Interviewer: The binder covers a surface of a bacterial ferredoxin made of helices, adjoining loops and a little strand. It is an antibody Fv, and these are the sequences.

Target: MSKYKITIDKNRCVGSTLCMMEAPDIFALDEEHQARVDNPDSDDDEGILAAAHACPMNAIFIEEIATGKRIWPRA

Starting binder: VH: EVQLVESGGGLVQPGGSLRLSCAASGFTVSKDVMHWVRQAPGKGLEWVGALYPKGDLIYNSNLKSRFTISRDTSKNTVYLQMNSLRAEDTAVYYCARQVGRYYRYGRFYWGQGTLVTVSS VL: DIQMTQSPSSLSASVGDRVTITCRASESVVYLLSWYQQKPGKAPKLLIYNTDNLQSGVPSRFSGSGSGTDFTLTISSLQPEDFATYYCKQYLKMPRTFGQGTKVEIK

How should we read what follows?

Designer: The structures and every shift in binding are computed, not measured. Numbering is sequential along each chain. H: and L: mark the binder's heavy and light chains, and unprefixed residues are the target's. Each trial starts from the best design so far, initially the starting binder.

Interviewer: The first trial has Y to I at position H:52, G to I at H:100, V to M at L:30 and L to W at L:32. H:Y52 hydrogen-bonds to T17 and touches M20, L:L32 rests on P56, and the other two only graze the target. Say whether this raises predicted binding.

Designer: It doesn't; it lowers it sharply. No reliable bound arrangement emerges, so contacts can't identify a cause.

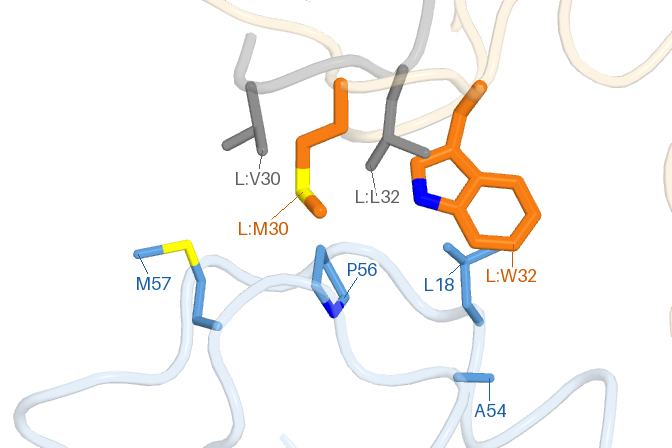
L to W at L:32 and V to M at L:30 are shown near P56 and M57, with old side chains gray, new ones orange and target residues blue. Only one of the repeated predictions is pictured each time, with dashes for its possible hydrogen bonds; the description keeps to bonds found in a majority of the models.

Interviewer: Assume Y to F at positions H:52 and H:105, K to H at H:54 and R to G at L:96. The tyrosines hydrogen-bond to T17 and E22 respectively, the lysine touches P24, and the arginine bonds to T17 and the S16 backbone. Is binding predicted to drop?

Designer: Yes, steeply, and the binder's placement is uncertain. Removing several hydrogen-bonding groups together may be too costly.

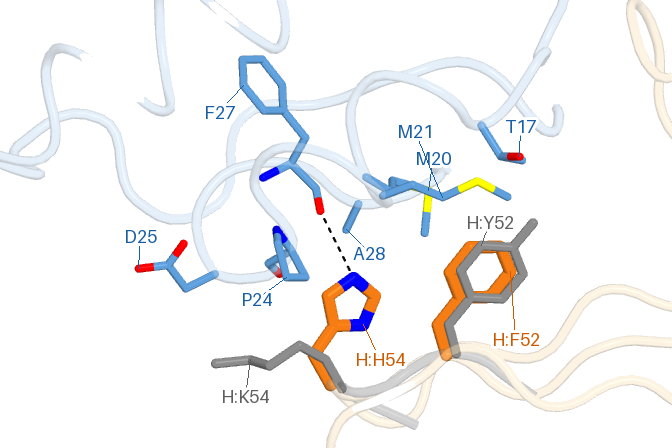
K to H at H:54 and Y to F at H:52 appear with T17, M20 and P24.

Interviewer: Take Y to S at position H:52, K to N at H:54, I to S at H:58 and G to M at H:100. The first three cover T17, M20, P24 and L29, while the glycine skims M21 and E22. Is binding tightened or loosened?

Designer: Greatly loosened, by the look of the prediction. There is no dependable structure, but smaller polar side chains plausibly cover that largely nonpolar patch poorly.

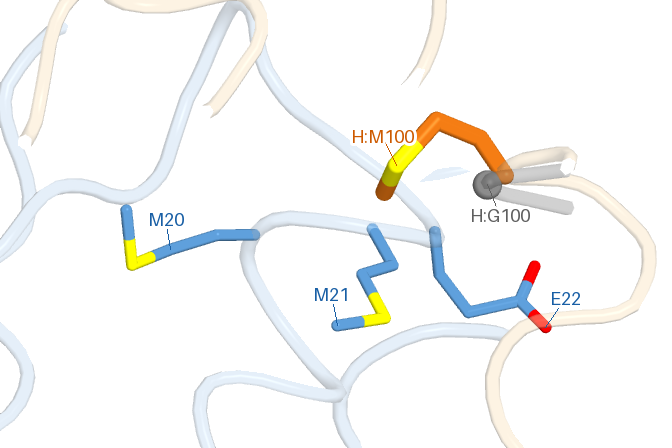
G to M at H:100 is laid onto the earlier design's pose beside M20, M21 and E22.

Interviewer: Consider G to A at position H:100, Y to G at H:102, Y to H at H:105 and M to Y at L:94. H:G100 skims M21, H:Y102 bonds to E22 through its backbone, H:Y105 contacts L18, M21, E22 and A54, and L:M94 grazes G15 and T17. How would that binder fare?

Designer: Likely better, and all four mutations carry forward. H:A100 meets M21, L:Y94 meets T17, and H:Y103 reaches A50 and H53. H:G102 keeps the backbone bond, and H:H105 stays against L18 and M21. The added packing may outweigh the hydrogen bonds lost from H:105 to E22 and from L:R96 to T17, though no single mutation can take credit.

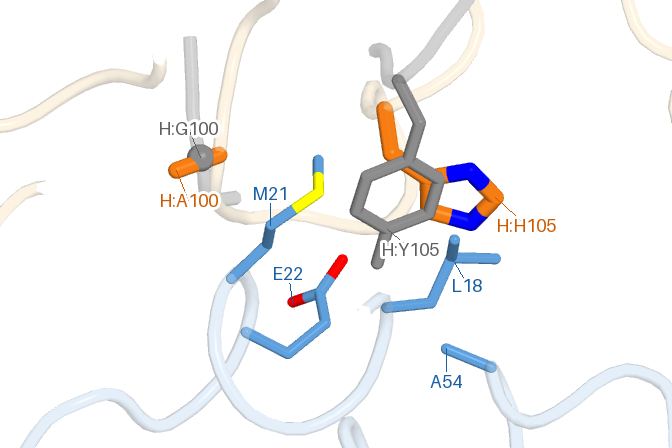
Y to H at H:105 and G to A at H:100 appear with L18, M21, E22 and A54.

Interviewer: Next come Y to F at position H:52 and V to L at H:99. The tyrosine bonds to T17 and lies against T17, M20 and M21; the valine has no lasting contact. Will the target be bound less tightly?

Designer: No, more tightly, as predicted, so both are kept. H:F52 retains the packing without the hydroxyl, and L:Y94 now hydrogen-bonds to T17. H:R101 gains a backbone-to-backbone bond with M21 and L:L32 reaches L18, while H:Y103 leaves A54. The ring seems sufficient at H:52, although H:L99, still off the target, could contribute indirectly.

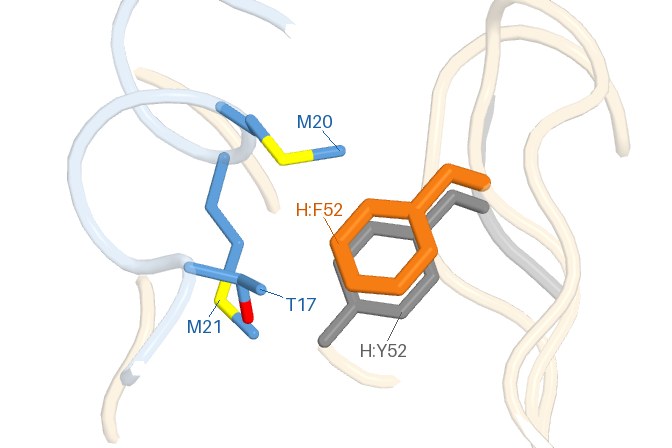
Y to F at H:52 is shown with T17, M20 and M21.

Interviewer: H:D56 touches M20, and H:R101 lies against P24 besides bonding to M21. Explain briefly how D to G at position H:56 and R to S at H:101 change binding.

Designer: They erode predicted binding severely. No trustworthy complex results, but both shorter residues may give up useful packing.

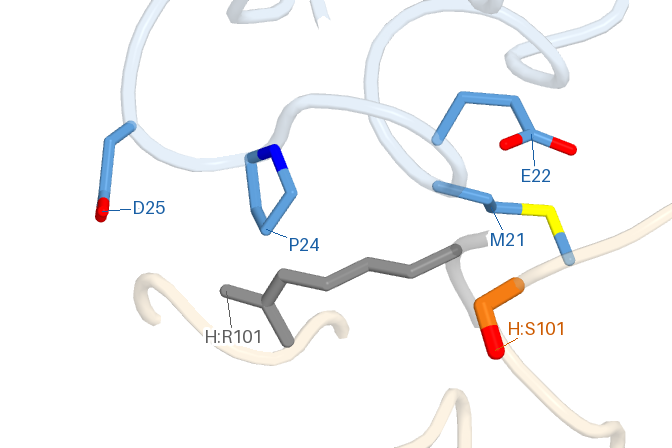
R to S at H:101 is shown with M21, E22, P24 and D25.

Interviewer: Now take R to I at position H:101, H to I at H:105, Y to M at L:31 and R to Q at L:96. The arginines bond to the M21 and S16 backbones respectively, the histidine contacts L18, M21, E22 and A54, and the tyrosine brushes A54 and P56. Say whether this raises binding.

Designer: It doesn't; predicted binding falls. Both backbone bonds disappear, H:I105 misses A54, and H:Y103 loses its bonds to E22 and H53. Those lost hydrogen bonds are a likely cause.

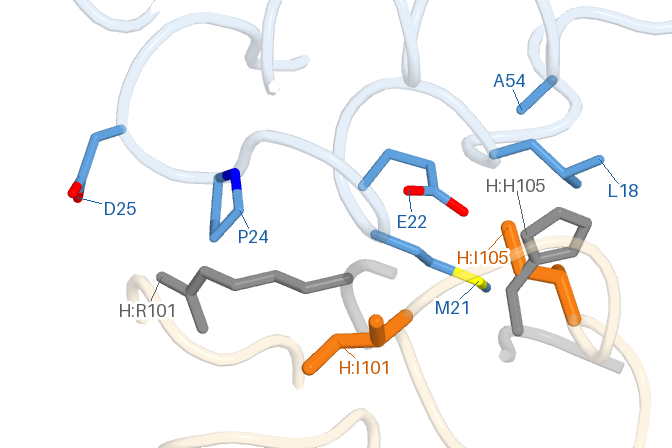
H to I at H:105 and R to I at H:101 appear with L18, M21, E22 and P24.

Interviewer: Assume P to F at position H:53, K to R at H:54, Q to I at H:98 and L to N at L:92. H:P53 and H:K54 touch P24, the lysine forms a salt bridge with D25, H:Q98 meets M21, and L:L92 covers V14 and P56. Is binding predicted to drop?

Designer: Yes, by a lot, with no convincing placement. Crowding near P24 or a polar group against V14 might contribute, but that is conjecture.

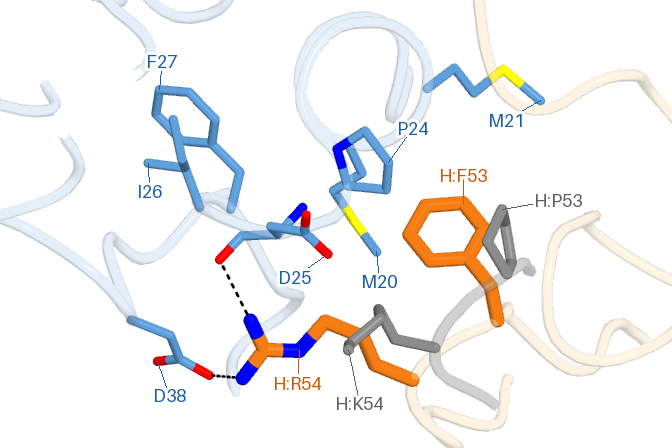
K to R at H:54 and P to F at H:53 appear with M20, P24 and D25.

Interviewer: H:Y103 bonds to E22 through its backbone, lies against A50 and H53, and hydrogen-bonds to H53. L:N53 has no stable contact. With Y to G at position H:103 and N to T at L:53, is binding tightened or loosened?

Designer: Seemingly neither in the prediction, so the pair isn't adopted. H:G103 keeps only the E22 bond, suggesting that the backbone matters more here than the ring.

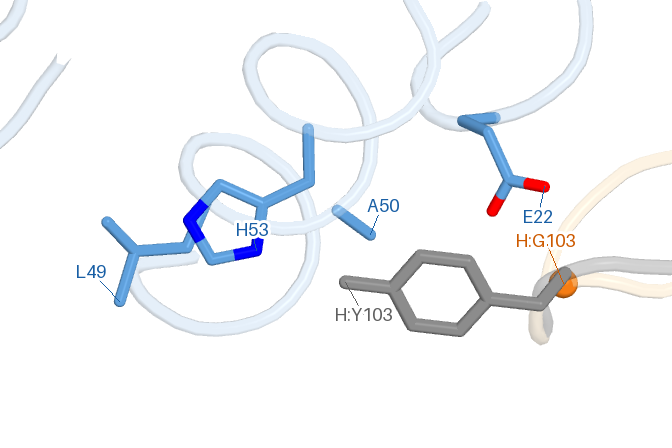
Y to G at H:103 is shown with E22, A50 and H53.

Interviewer: Suppose the binder carries A to G at position H:100, G to L at H:102, V to D at L:30 and R to Y at L:96. In order, the old residues touch M21, bond to E22, graze P56 and M57, and bond to S16. How would it fare?

Designer: Likely worse than the best design so far. H:L102 keeps its bond and L:D30 meets P56, but H:G100 hardly reaches M21 and L:Y96 loses the S16 bond. H:R101 also shifts its bond from M21 to E22. A weaker hold on M21 and S16 may explain it.

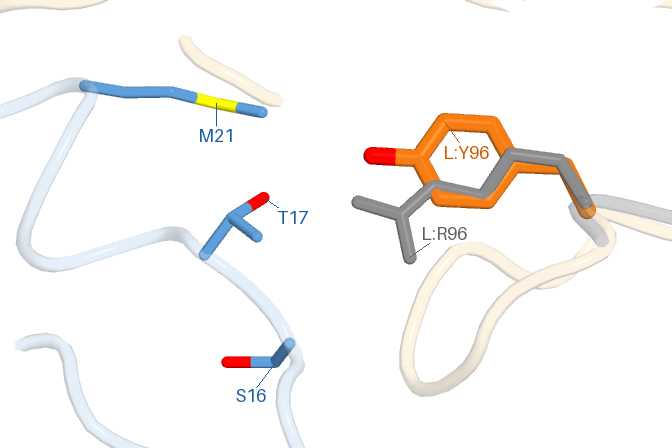
R to Y at L:96 is shown with S16, T17 and M21.

Interviewer: Take V to L at position H:33, G to S at H:102, Y to W at H:103 and R to G at L:96. The valine touches M21, the glycine and tyrosine hold E22, and the arginine holds S16. Will the target be bound less tightly?

Designer: Yes, less tightly, as modelled. H:L33 still meets M21, both E22 bonds survive, and H:W103 lies against H53 and A54. The cost may come from losing the S16 bond, along with the contacts of H:F52 with M21 and H:H105 with E22.

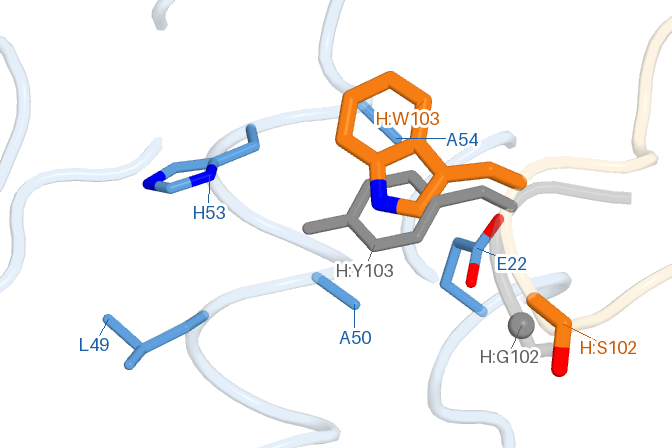
Y to W at H:103 and G to S at H:102 appear with E22, H53 and A54.

Interviewer: H:D56 touches M20, L:Y31 brushes A54 and P56, L:L32 covers L18 and P56, and L:Y94 bonds to T17. Explain how D to F at position H:56, Y to A at L:31, L to F at L:32 and Y to H at L:94 change binding.

Designer: They erode computed binding heavily. The complex is too uncertain for contacts to explain why.

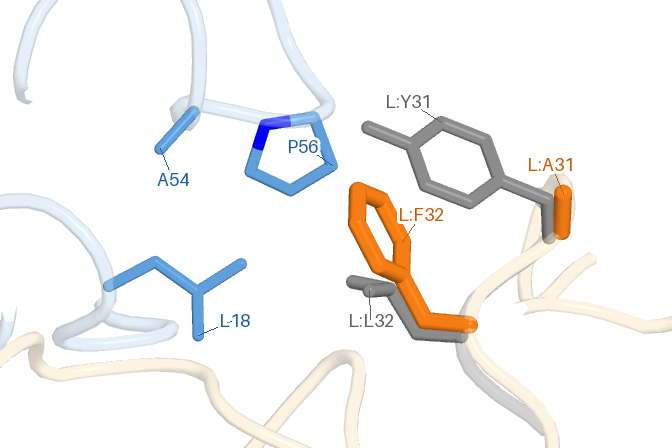
L to F at L:32 and Y to A at L:31 are laid onto the earlier design's pose near L18, A54 and P56.

Interviewer: Next are R to G at position H:101, G to F at H:102, K to Y at L:93 and Y to I at L:94. The originals engage M21 and P24, E22, V14, and T17, respectively. Say whether this raises binding.

Designer: It doesn't; predicted binding falls far. H:G101 keeps its M21 bond and L:Y93 stays on V14, but H:F102 trades the E22 bond for contact with A50. L:I94 leaves T17, though L:R96 bonds there instead. H:V33 and H:A100 both lose M21, so the center of the interface probably suffers.

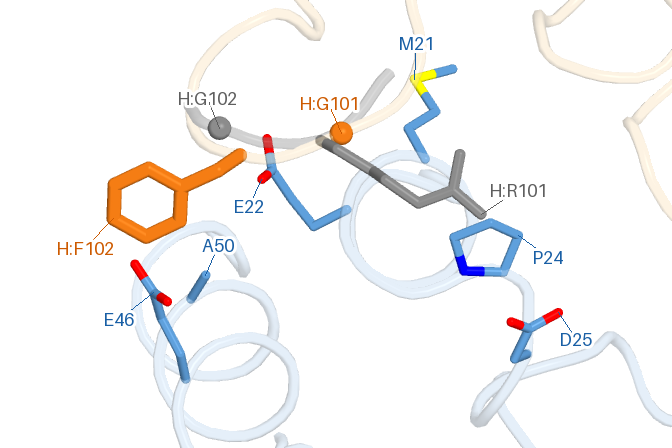
R to G at H:101 and G to F at H:102 appear with M21, E22, P24 and A50.

Interviewer: Assume Q to L at position H:98, R to H at H:101, G to N at H:102 and H to E at H:105. The glycine bonds to E22, and the others all contact M21. Is binding predicted to drop?

Designer: Yes, substantially. H:L98 stays against M21, but the other three scarcely reach the target, and H:K54 loses P24 and D25. A glutamate near E22 may be repelled, displacing the loop.

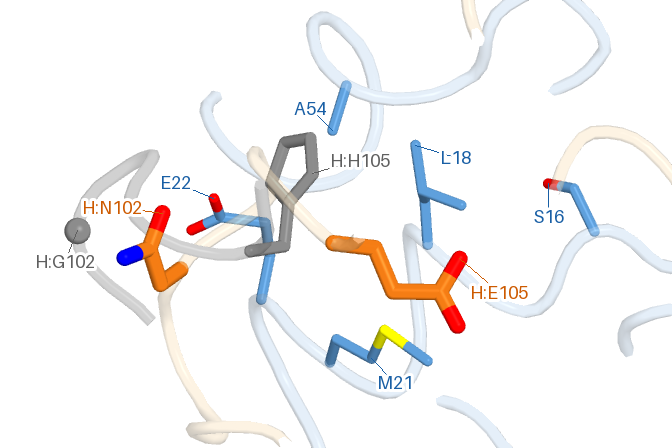
H to E at H:105 and G to N at H:102 appear with L18, M21 and E22.

Interviewer: H:F52 covers T17, M20 and M21, and H:G102 bonds to E22. With F to N at position H:52 and G to E at H:102, is binding tightened or loosened?

Designer: Much loosened, going by the prediction. H:E102 keeps the backbone bond, but H:N52 only grazes M20. H:D56 loses M20, and H:K54 switches its salt bridge from D25 to D38. A small amide probably can't replace a ring against methionines, though the added charge may also hurt.

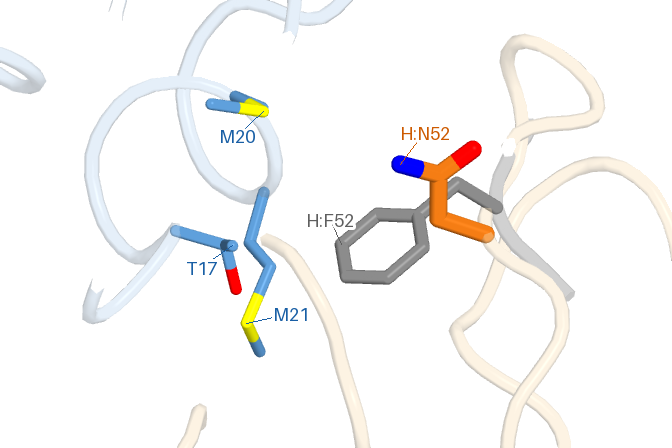
F to N at H:52 is shown with T17, M20 and M21.

Interviewer: H:Y103 engages E22, A50 and H53, while L:L92 covers V14 and P56. Were the binder to carry Y to R at position H:103 and L to M at L:92, how would it fare?

Designer: Likely worse than the best design so far. H:R103 keeps only the E22 bond, L:M92 trades V14 for M57, and H:R101 loses its M21 bond. Since glycine seems tolerated at H:103, the arginine itself or the shift away from V14 is a likelier cause than the missing ring.

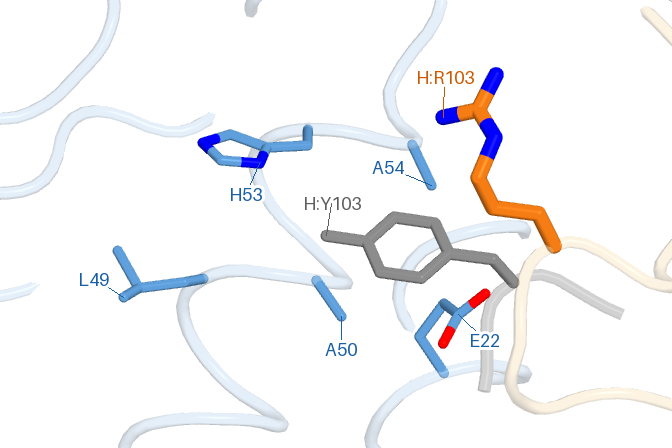
Y to R at H:103 is shown with E22, A50 and H53.

Interviewer: Consider K to G at position H:54, A to G at H:100, H to Y at H:105 and K to S at L:93. H:K54 holds P24 and D25, the alanine and histidine both meet M21, and L:K93 touches V14. Will the target be bound less tightly?

Designer: Yes, far less tightly by prediction, with no reliable structure to inspect. Restoring two starting residues while removing both lysines may sacrifice packing and the salt bridge together.

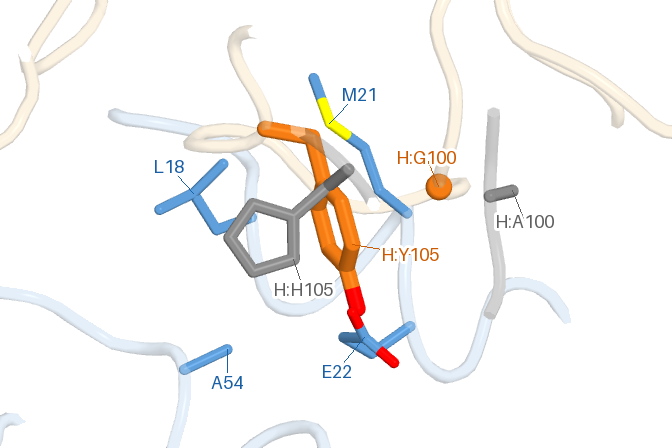
H to Y at H:105 and A to G at H:100 are laid onto the earlier design's pose near L18, M21 and E22.

Interviewer: Which design is best overall?

Designer: The one from the fifth trial, predicted to bind far better than the start. It carries Y to F at position H:52, V to L at H:99, G to A at H:100, Y to G at H:102, Y to H at H:105 and M to Y at L:94, and its interface is modelled with confidence.

Final binder: VH: EVQLVESGGGLVQPGGSLRLSCAASGFTVSKDVMHWVRQAPGKGLEWVGALFPKGDLIYNSNLKSRFTISRDTSKNTVYLQMNSLRAEDTAVYYCARQLARGYRHGRFYWGQGTLVTVSS VL: DIQMTQSPSSLSASVGDRVTITCRASESVVYLLSWYQQKPGKAPKLLIYNTDNLQSGVPSRFSGSGSGTDFTLTISSLQPEDFATYYCKQYLKYPRTFGQGTKVEIK

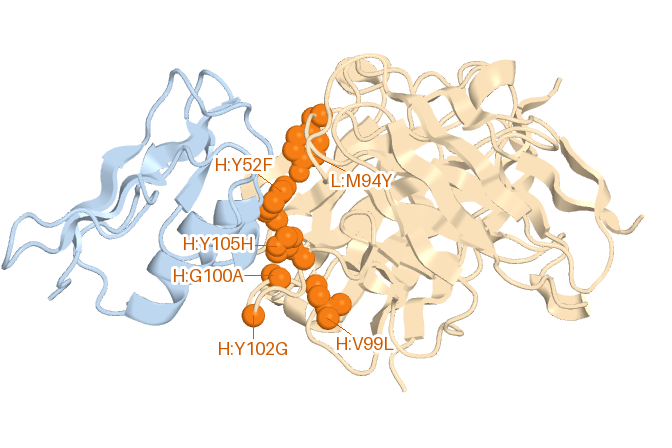
The whole final complex shows the target in pale blue, the binder in pale orange and the side chains that differ from the start as orange spheres.

Interviewer: What does this target want from a binder?

Designer: The predictions favor close packing around M21, with phenylalanine at H:52, alanine at H:100 and histidine at H:105, supported by H:V33 and H:Q98. They favor a loop at H:101 to H:103 whose backbone bonds to M21 and E22, with arginine and glycine at the first two positions; the ring at H:103 appears dispensable. Around that center, they favor lysine at H:54 for D25, tyrosine at L:94 for T17, arginine at L:96 for the S16 backbone, and leucines at L:32 and L:92 over L18, V14 and P56.

They disfavor small polar residues at H:52, acidic ones near E22, and replacing either H:R101 or L:R96. Because every trial combines mutations, each of these single-position preferences remains an inference.